# Swapping residues in an antibody Fv against a cytoplasmic protein from Paraburkholderia

Target sequence: MSDENYDVDAAVTHLNAHAHADSNGRCAAYVRQALAAGGIVIPQGPAVNYAKNYGPVLREHGFIEVSASELITPRKGDTAVIQPYPGGNVAGHITMYNGQRWVSDFRQNDMWGGPGYRQNKPAYKVYRWQGAQ

Starting Fv, with VH and VL each numbered sequentially: VH: EVQLQESGPSLVKPSQTLSLTCSVTGDSITRRFWSWIRKFPGNKLEYMGYIAPNGFTYYHPSLKSRISITRDTSKNQHYLQLSSVTTEDTATYYCANRRETYWGEGTLVTVSA VL: DIVLTQSPATLSVTPGDSVSLSCRASQSIIGFLHWYQQKSHESPRLLIKYSTILLSGIPSRFSGSGSGTDFTLSINSVETEDFGMYFCQQRKSLPYTFGGGTKLEIK

The predicted pose of the binder on its target:
């Protein structure tokens, strides 16, 4: 029995049920809890304090970076890790695609979530879990 | 319990291709990432690369032109091929899962004229 | 590549001593550091993940600390089965890299 199983639908369902209309600054906690609802438990600690650091964590849990061509059409469960920009929150941002929209601690209009990220377009990577289970 | 065992020749001549097999028991290889790591004389460890459940591979940039990691799901085996070897490729080769909680016993490969 | 420097290269101790092994990274790896033990004629064994988290089955005399660039593996009251090589590994960035190892040997 693999401990790397992941129920993307359960993760997205959890995130949809808990997300707010507006950000409360807790994107990493909300996405981590969604991952846990899908069966991926990420231990808390310095590596996961900030959203910007989740790339290596996701790689440890069966995610692979999505290529630029694949980003044109996101898939349910795709998880974006966005680096901070000057003047913004030092934690960066993390958000998951639910099949229709990007969601974090709040329901976002696009992957960027808000005008600061949308204007600055800092470095980011999108991760996709291997669905071949 | 997941178990891994490396196999292949222990002696390879320079310029030839080093080919190793990792045989996995106790789980299906399609459910996990599988890695190759080698340990040089002098205790220097090098992460060589991995194969993902969907077949995607990652290779160490210094090896990218010479390395191939493949699998045969019907035999529950994955493979390492390293072409154009030199004596600097002499090492003990390990296969492991991506989290490196299961390791094979390792196999010493000597590259010698 | 992120370079990990382990010190000391060799640490000679008597069973019952407490020891600390150092791993320093050439740039911040935040907390993405793992510790491995390798005894003679054995494969490496993961002891600690994410700098501080002991794997199930690892004796509580082992502990890890540190973040950023400076990391420590501590063994409280070394036992005879603890002698061998210890390696740190960073998993923040591919390629993952290992330190050069510390040999823990009997005095």
């Amino acid at each position: 029995m693999s401990d790397e199983n992941y129920d993307v639908d359960a993760a997205v369902t959890h995130l949809n049920a808990h997300a707010h209309a507006d950000s409360n600054g807790r994107c990493a906690a909300y996405v981590r809890q969604a991952l846990a609802a899908g069966g991926i438990v990420i231990p808390q600690g310095p590596a996961v304090n900030y959203a910007k650091n989740y790339g290596p964590v996701l790689r440890e849990h069966g995610f692979i970076e999505v290529s630029a061509s694949e980003l044109i059409t996101p898939r349910k469960g795709d998880t974006a890790v966005i680096q901070p920009y000057p003047g913004g929150n030092v934690a960066g941002h993390i958000t998951m695609y639910n099949g229709q929209r990007w969601v974090s601690d709040f329901r976002q209009n696009d992957m960027w979530g808000g005008p600061g990220y949308r204007q600055n377009k800092p470095a980011y990577k999108v991760y996709r879990w291997q669905g071949a289970q | 319990e997941v178990q891994l065992q490396e196999s292949g020749p222990s002696l390879v001549k320079p310029s030839q291709t080093l080919s190793l097999t990792c045989s996995v028991t106790g789980d299906s290889i399609t459910r996990r990432f599988w890695s190759w790591i080698r340990k040089f004389p002098g205790n220097k460890l090098e992460y060589m690369g991995y194969i993902a459940p969907n077949g995607f591979t990652y290779y160490h940039p210094s090896l990218k032109s010479r390395i191939s990691i493949t699998r045969d799901t019907s035999k529950n085996q994955h493979y390492l091929q390293l072409s154009s070897v030199t004596t600097e490729d002499t090492a003990t080769y390990y296969c492991a899962n991506r989290r490196e909680t299961y390791w094979g016993e390792g196999t010493l490969v000597t590259v010698s004229a | 590549d992120i370079v990990l420097t382990q010190s000391p290269a060799t640490l000679s101790v008597t069973p019952g001593d407490s020891v600390s092994l150092s791993c320093r990274a050439s740039q911040s790896i935040i907390g993405f550091l793992h510790w491995y033990q390798q005894k003679s004629h054995e494969s490496p064994r993961l002891l600690i993940k994410y700098s501080t988290i002991l794997l199930s089955g690892i004796p509580s005399r082992f502990s890890g600390s540190g973040s950023g660039t400076d990391f420590t593996l501590s063994i409280n009251s070394v036992e005879t089965e603890d002698f061998g090589m210890y390696f740190c590994q960073q998993r923040k960035s591919l390629p993952y890299t290992f330190g050069g190892g510390t040999k823990l040997e009997i005095k």

All structures, and all gains, losses and neutral effects described here, were computed rather than measured.

## Mutant 1: VL R91D

VL R91, in CDR-L3, lay against target E60 and formed a salt bridge with it. Once it was swapped for aspartate, the binder was predicted to grip the target far more loosely than the parent sequence did.

No reliable pose emerged. The charge reversal probably turned attraction to E60 into repulsion, so the swap was dropped.

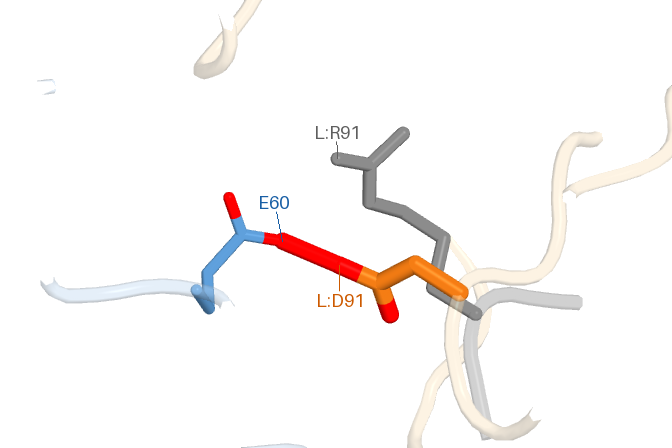
VL R91D beside target E60, with the old side chain in gray, the new one in orange and target residues in blue. In every panel, a dashed line is a polar contact in that particular model; the text goes by what most predictions agree on, which may be fewer bonds.

## Mutant 2: VH R98I and VL F32H

VH R98, in CDR-H3, touched target R59 and hydrogen-bonded to its backbone, bringing like charges close. VL F32, in CDR-L1, rested on target A47, P56 and V57. According to the prediction, the pair probably impaired binding severely.

The complex could not be modelled with confidence. Polar histidine may have suited that nonpolar patch poorly, but either swap could have been responsible. Neither was kept.

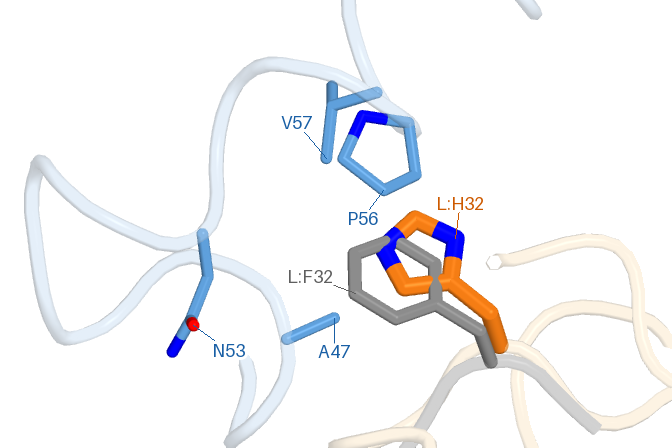
VL F32H, overlaid on the parent's pose, with target A47, N53, P56 and V57.

## Mutant 3: VH P53T and VL K92R

VH P53, in CDR-H2, touched target Q130, while VL K92, in CDR-L3, hydrogen-bonded through its backbone to target R59. Predicted affinity following these swaps decreased relative to the parent sequence.

With no trustworthy pose, the contacts could not explain the loss, and both swaps were discarded.

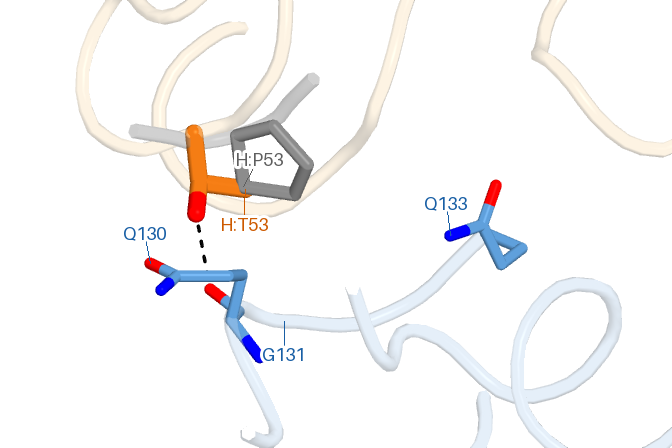
VH P53T near target Q130, G131 and Q133.

## Mutant 4: VH R98L

This swap put leucine in place of VH R98, the arginine next to target R59. Taken on its own, it appeared to favor binding strongly in the model.

VH L98 settled against target Q133. VH R99 gained a hydrogen bond to target H61, and VL Y96 gained one to target R59. Relief of charge repulsion may have outweighed the lost backbone bond. Isoleucine had also removed that charge in mutant 2, but with a different shape and an accompanying swap. This mutant became the parent sequence.

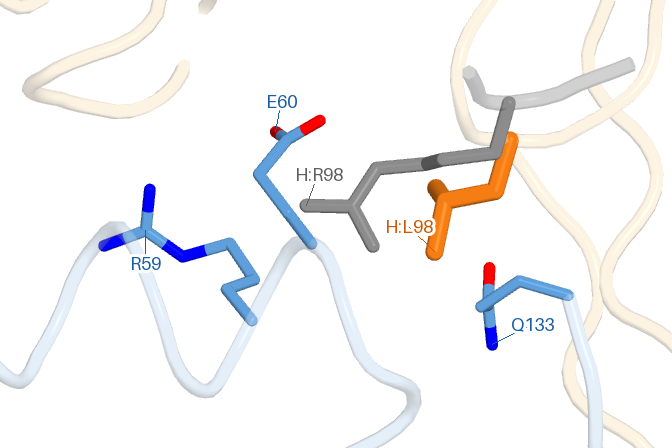
VH R98L with target R59, E60 and Q133.

## Mutant 5: VH F33E, VH P53Y and VL Y50W

VH F33, in CDR-H1, covered target G62, I64, Q130 and Q133. VH P53 touched target Q130, and VL Y50, in CDR-L2, touched target P43. With these swaps made, the binder was expected to hold the target more loosely than the parent sequence did.

VH Y53 hydrogen-bonded to the backbone of target Q130 and G131, and VL W50 spread over target I42, P43 and V57. However, VH E33 only grazed target G62, and VH R99 lost its bond to the target E60 backbone. Losing the ring at VH 33 may have cost more than the new contacts returned. The parent sequence stayed.

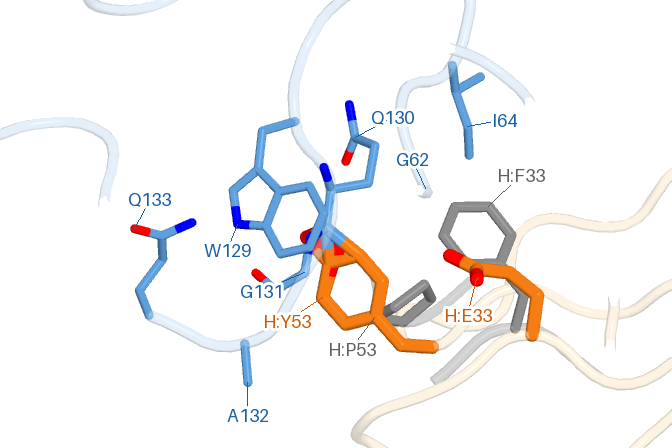
VH F33E and P53Y with target G62, I64 and W129 through Q133.

## Mutant 6: VH F33G and VH R99N

VH F33 lay across target G62, I64, Q130 and Q133. VH R99, in CDR-H3, formed a salt bridge with target E4, hydrogen-bonded to H61 and the E60 backbone, and touched Q133. The computed result was that these swaps probably weakened binding greatly.

VH G33 made no lasting contact, and VH N99 only brushed target E60. The pose shifted, with VH R32 now pairing with target E4. Removing a ring and a well-connected charge together likely stripped away too much of the interface, and the mutant was set aside.

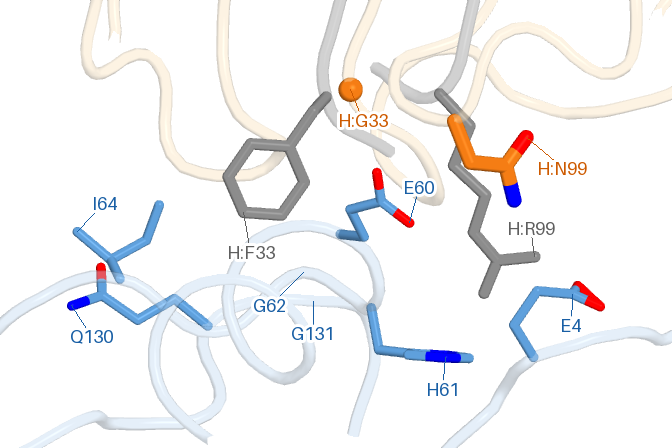
VH R99N and F33G with target E4, E60, H61, G62, I64, Q130 and G131.

## Mutant 7: VH R32L, VH L98I and VL I30L

VH R32, in CDR-H1, formed a salt bridge with target D3 and hydrogen-bonded to the Q133 backbone. VH L98 touched target Q133, and VL I30, in CDR-L1, touched target N53. Against the parent sequence, modelled affinity fell sharply.

No dependable pose was found. Leucine could not pair with D3, which was one plausible cause, though the other swaps may have contributed. None was retained.

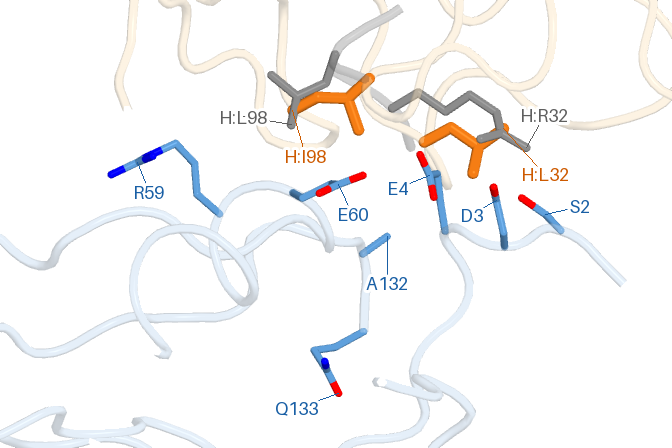
VH R32L and L98I with target S2, D3, E4, R59, E60, A132 and Q133.

## Mutant 8: VH A52L and VH P53L

In CDR-H2, VH A52 scarcely reached target I64, and VH P53 lay against target Q130. Taken together, the swaps appeared to favor binding in the prediction.

VH L52 contacted target G62 and Q130, and VH L53 contacted G131. As the pose shifted, VH F33 left target I64 for H61 and W129, and VH R99 moved its salt bridge from target E4 to D3. The larger nonpolar side chains may have filled spare room. Both were carried into the new parent sequence.

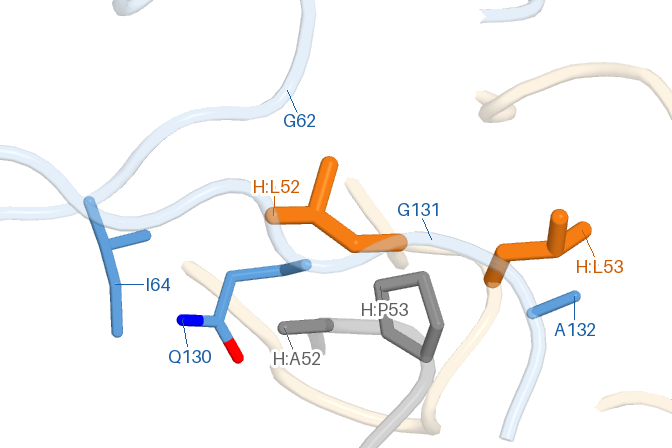
VH P53L and A52L with target G62, I64, Q130, G131 and A132.

## Mutant 9: VH R32Q, VL F32N and VL S93P

VH R32 touched target S2 and E4 and paired with D3. VL F32 rested on target N53, P56 and V57, while VL S93, in CDR-L3, grazed target R59. Once these were swapped, the predicted grip was much looser than that of the parent sequence.

The pose was too uncertain to read. The lost charge, the lost ring or a proline-constrained loop could each have hurt, and all were abandoned.

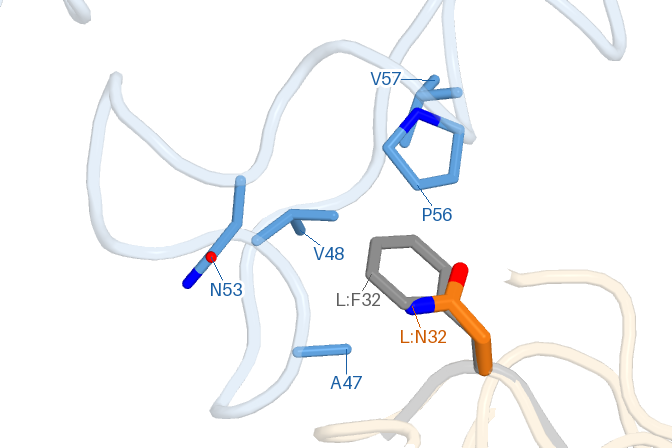
VL F32N, overlaid on the parent's pose, with target A47, V48, N53, P56 and V57.

## Mutant 10: VH F33H, VH N54S and VH T101D

VH F33 hydrogen-bonded through its backbone to target E4 and touched H61, G62 and W129 through G131. VH N54, in CDR-H2, hydrogen-bonded to target Q130. VH T101, in CDR-H3, had no persistent contact. By computation, these swaps probably improved binding.

VH H33 kept the backbone bond and lay against target E4 and H61. VH S54 simply touched target Q130, and VH D101 stayed clear of the target. VH L53 and R99 gained packing on target E4, and VH R31 on D3, although R99 lost its bridge to D3. A closer fit to the target's N-terminus may have helped, but no single swap could be credited. This mutant became the parent sequence.

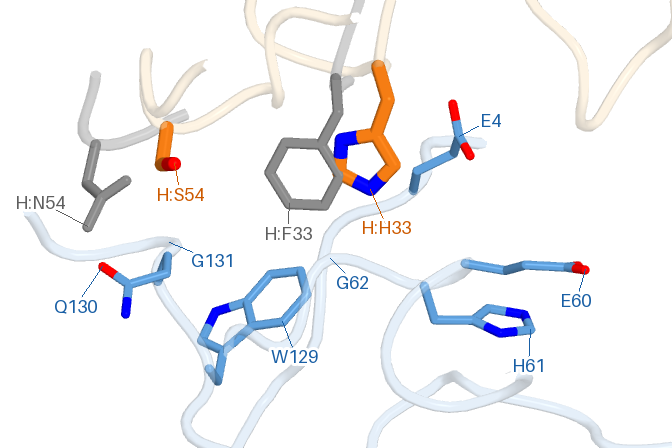
VH F33H and N54S with target E4, E60, H61, G62, W129, Q130 and G131.

## Mutant 11: VH R31K, VL F32V and VL L94R

VH R31, in CDR-H1, touched target D3 and shared a backbone hydrogen bond with E4. VL F32 covered target A47, V48, P56 and V57, and VL L94, in CDR-L3, lay against target R59. Expected affinity dropped below that of the parent sequence.

VH K31 preserved the arginine's contacts, but VL V32 only skimmed its patch, and VL R94 placed a positive charge beside target R59. Thinner packing and repulsion were both plausible causes, so the mutant's new hydrogen bond from VL H34 to target E60 apparently fell short of compensating. The swaps were dropped.

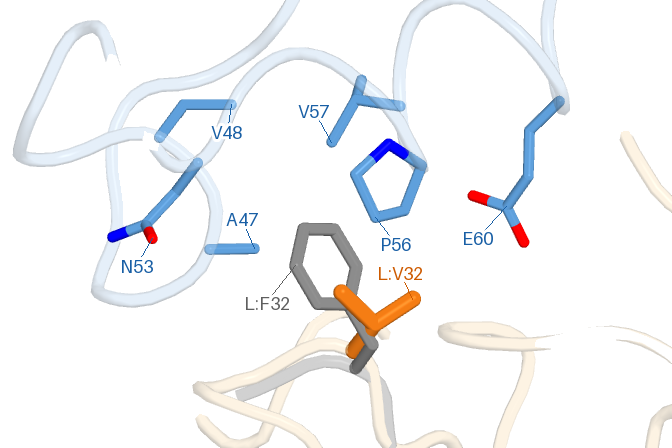
VL F32V with target A47, V48, N53, P56, V57 and E60.

## Mutant 12: VH S54A and VL S93G

VH S54 touched target Q130, and VL S93 hardly reached target R59. As a pair, the swaps appeared binding-neutral in the model.

VH A54 still touched target Q130 and added a backbone hydrogen bond to it, while VL G93 remained marginal. VH H33 gained hydrogen bonds to target E4 and Q130, with no evident benefit. Neither serine hydroxyl seemed essential, and the parent sequence was retained.

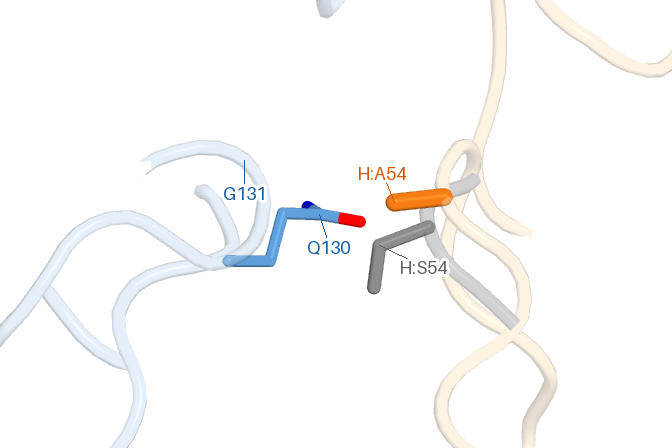
VH S54A with target Q130 and G131.

## Mutant 13: VH R31K, VH S54M and VL L94I

VH R31 contacted target D3 and E4, VH S54 met target Q130, and VL L94 met target R59. With the swaps in place, the binder was predicted to grip about as tightly as the parent sequence.

VH K31 and VL I94 reproduced the old contacts. VH M54 reached target G131 and hydrogen-bonded through its backbone to Q130. These positions seemed tolerant of such changes, and the tolerance of K31 pointed to the VL swaps as the likelier problem in mutant 11. Nothing was carried forward.

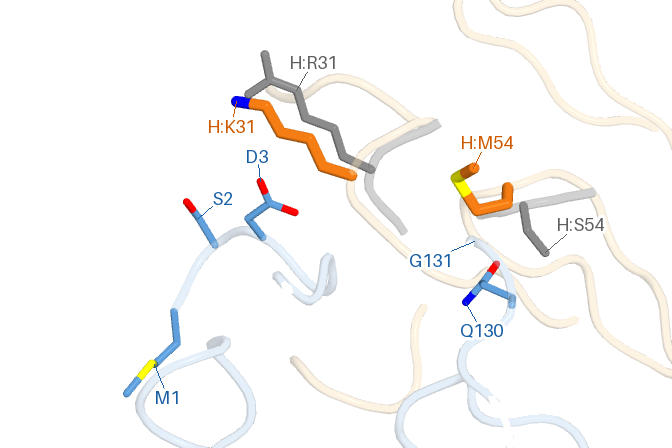
VH R31K and S54M with target M1, S2, D3, Q130 and G131.

## Mutant 14: VL I30V and VL F32Y

VL I30 touched target A47 and N53, and VL F32 covered target A47, V48, P56 and V57. In the prediction, these swaps probably impaired binding.

VL V30 kept the same partners. VL Y32 lost target V48 but hydrogen-bonded to the backbone of N53 and V57. Farther away, VH R31 lost its hold on target D3 and E4, and VH H33 its packing on E4. Accommodating the hydroxyl may have disturbed the VH side, though the local contacts did not explain the loss. Neither swap was kept.

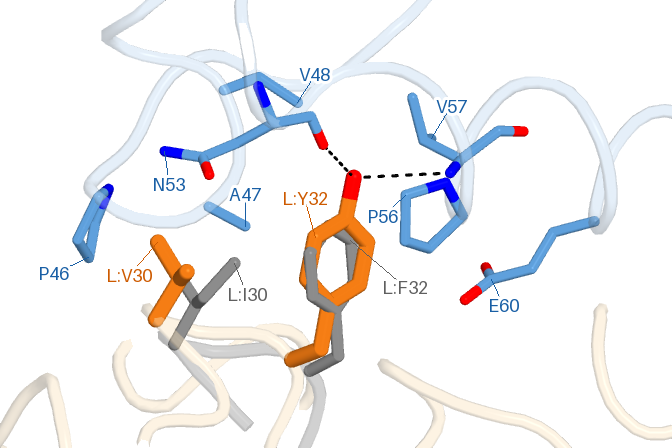
VL F32Y and I30V with target P46, A47, V48, N53, P56, V57 and E60.

## What the predictions favored

The best design was mutant 10, with a confidently modelled interface and predicted binding far better than the starting Fv's. It carried VH F33H, A52L, P53L, N54S, R98L and T101D, with VL unchanged.

Final sequence: VH: EVQLQESGPSLVKPSQTLSLTCSVTGDSITRRHWSWIRKFPGNKLEYMGYILLSGFTYYHPSLKSRISITRDTSKNQHYLQLSSVTTEDTATYYCANLREDYWGEGTLVTVSA VL: DIVLTQSPATLSVTPGDSVSLSCRASQSIIGFLHWYQQKSHESPRLLIKYSTILLSGIPSRFSGSGSGTDFTLSINSVETEDFGMYFCQQRKSLPYTFGGGTKLEIK

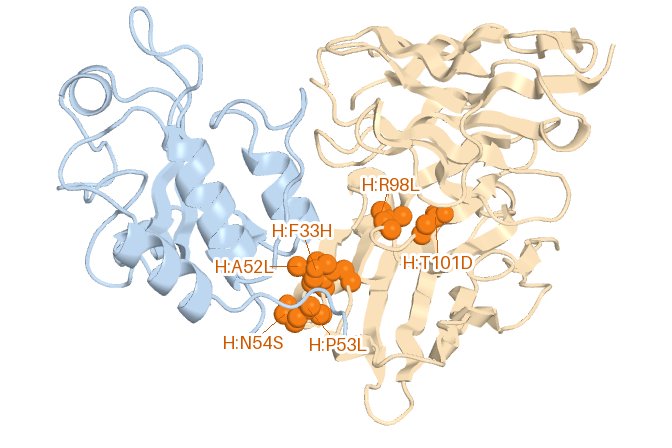
The final complex, with the target in pale blue, the binder in pale orange and side chains that differ from the start as orange spheres.

The predictions favored positive charge facing the target's acidic residues. VH R99 bridged target E4 and E60 in the final model, and VL R91 lay against E60. Beside target R59, they favored uncharged side chains: leucine at VH 98, and leucine or isoleucine at VL 94. Only the preferences at VL 91 and VH 98 were tested by single swaps.

Packing carried much of the rest. VL F32 covered target A47 and V48 and the helical P56 and V57. VH L52 and F56 met the strand residue I64 of the target, and VH L53 reached target E4, N5 and W129. VH 33 did best with a ring, histidine or phenylalanine, whereas VH 54 accepted serine, alanine or methionine.

The predictions argued against an acid at VL 91 and against arginine crowding target R59. Replacing VH R32, VH R99 or VL F32, or removing the ring at VH 33, also went with weaker predicted binding each time, although always alongside other swaps.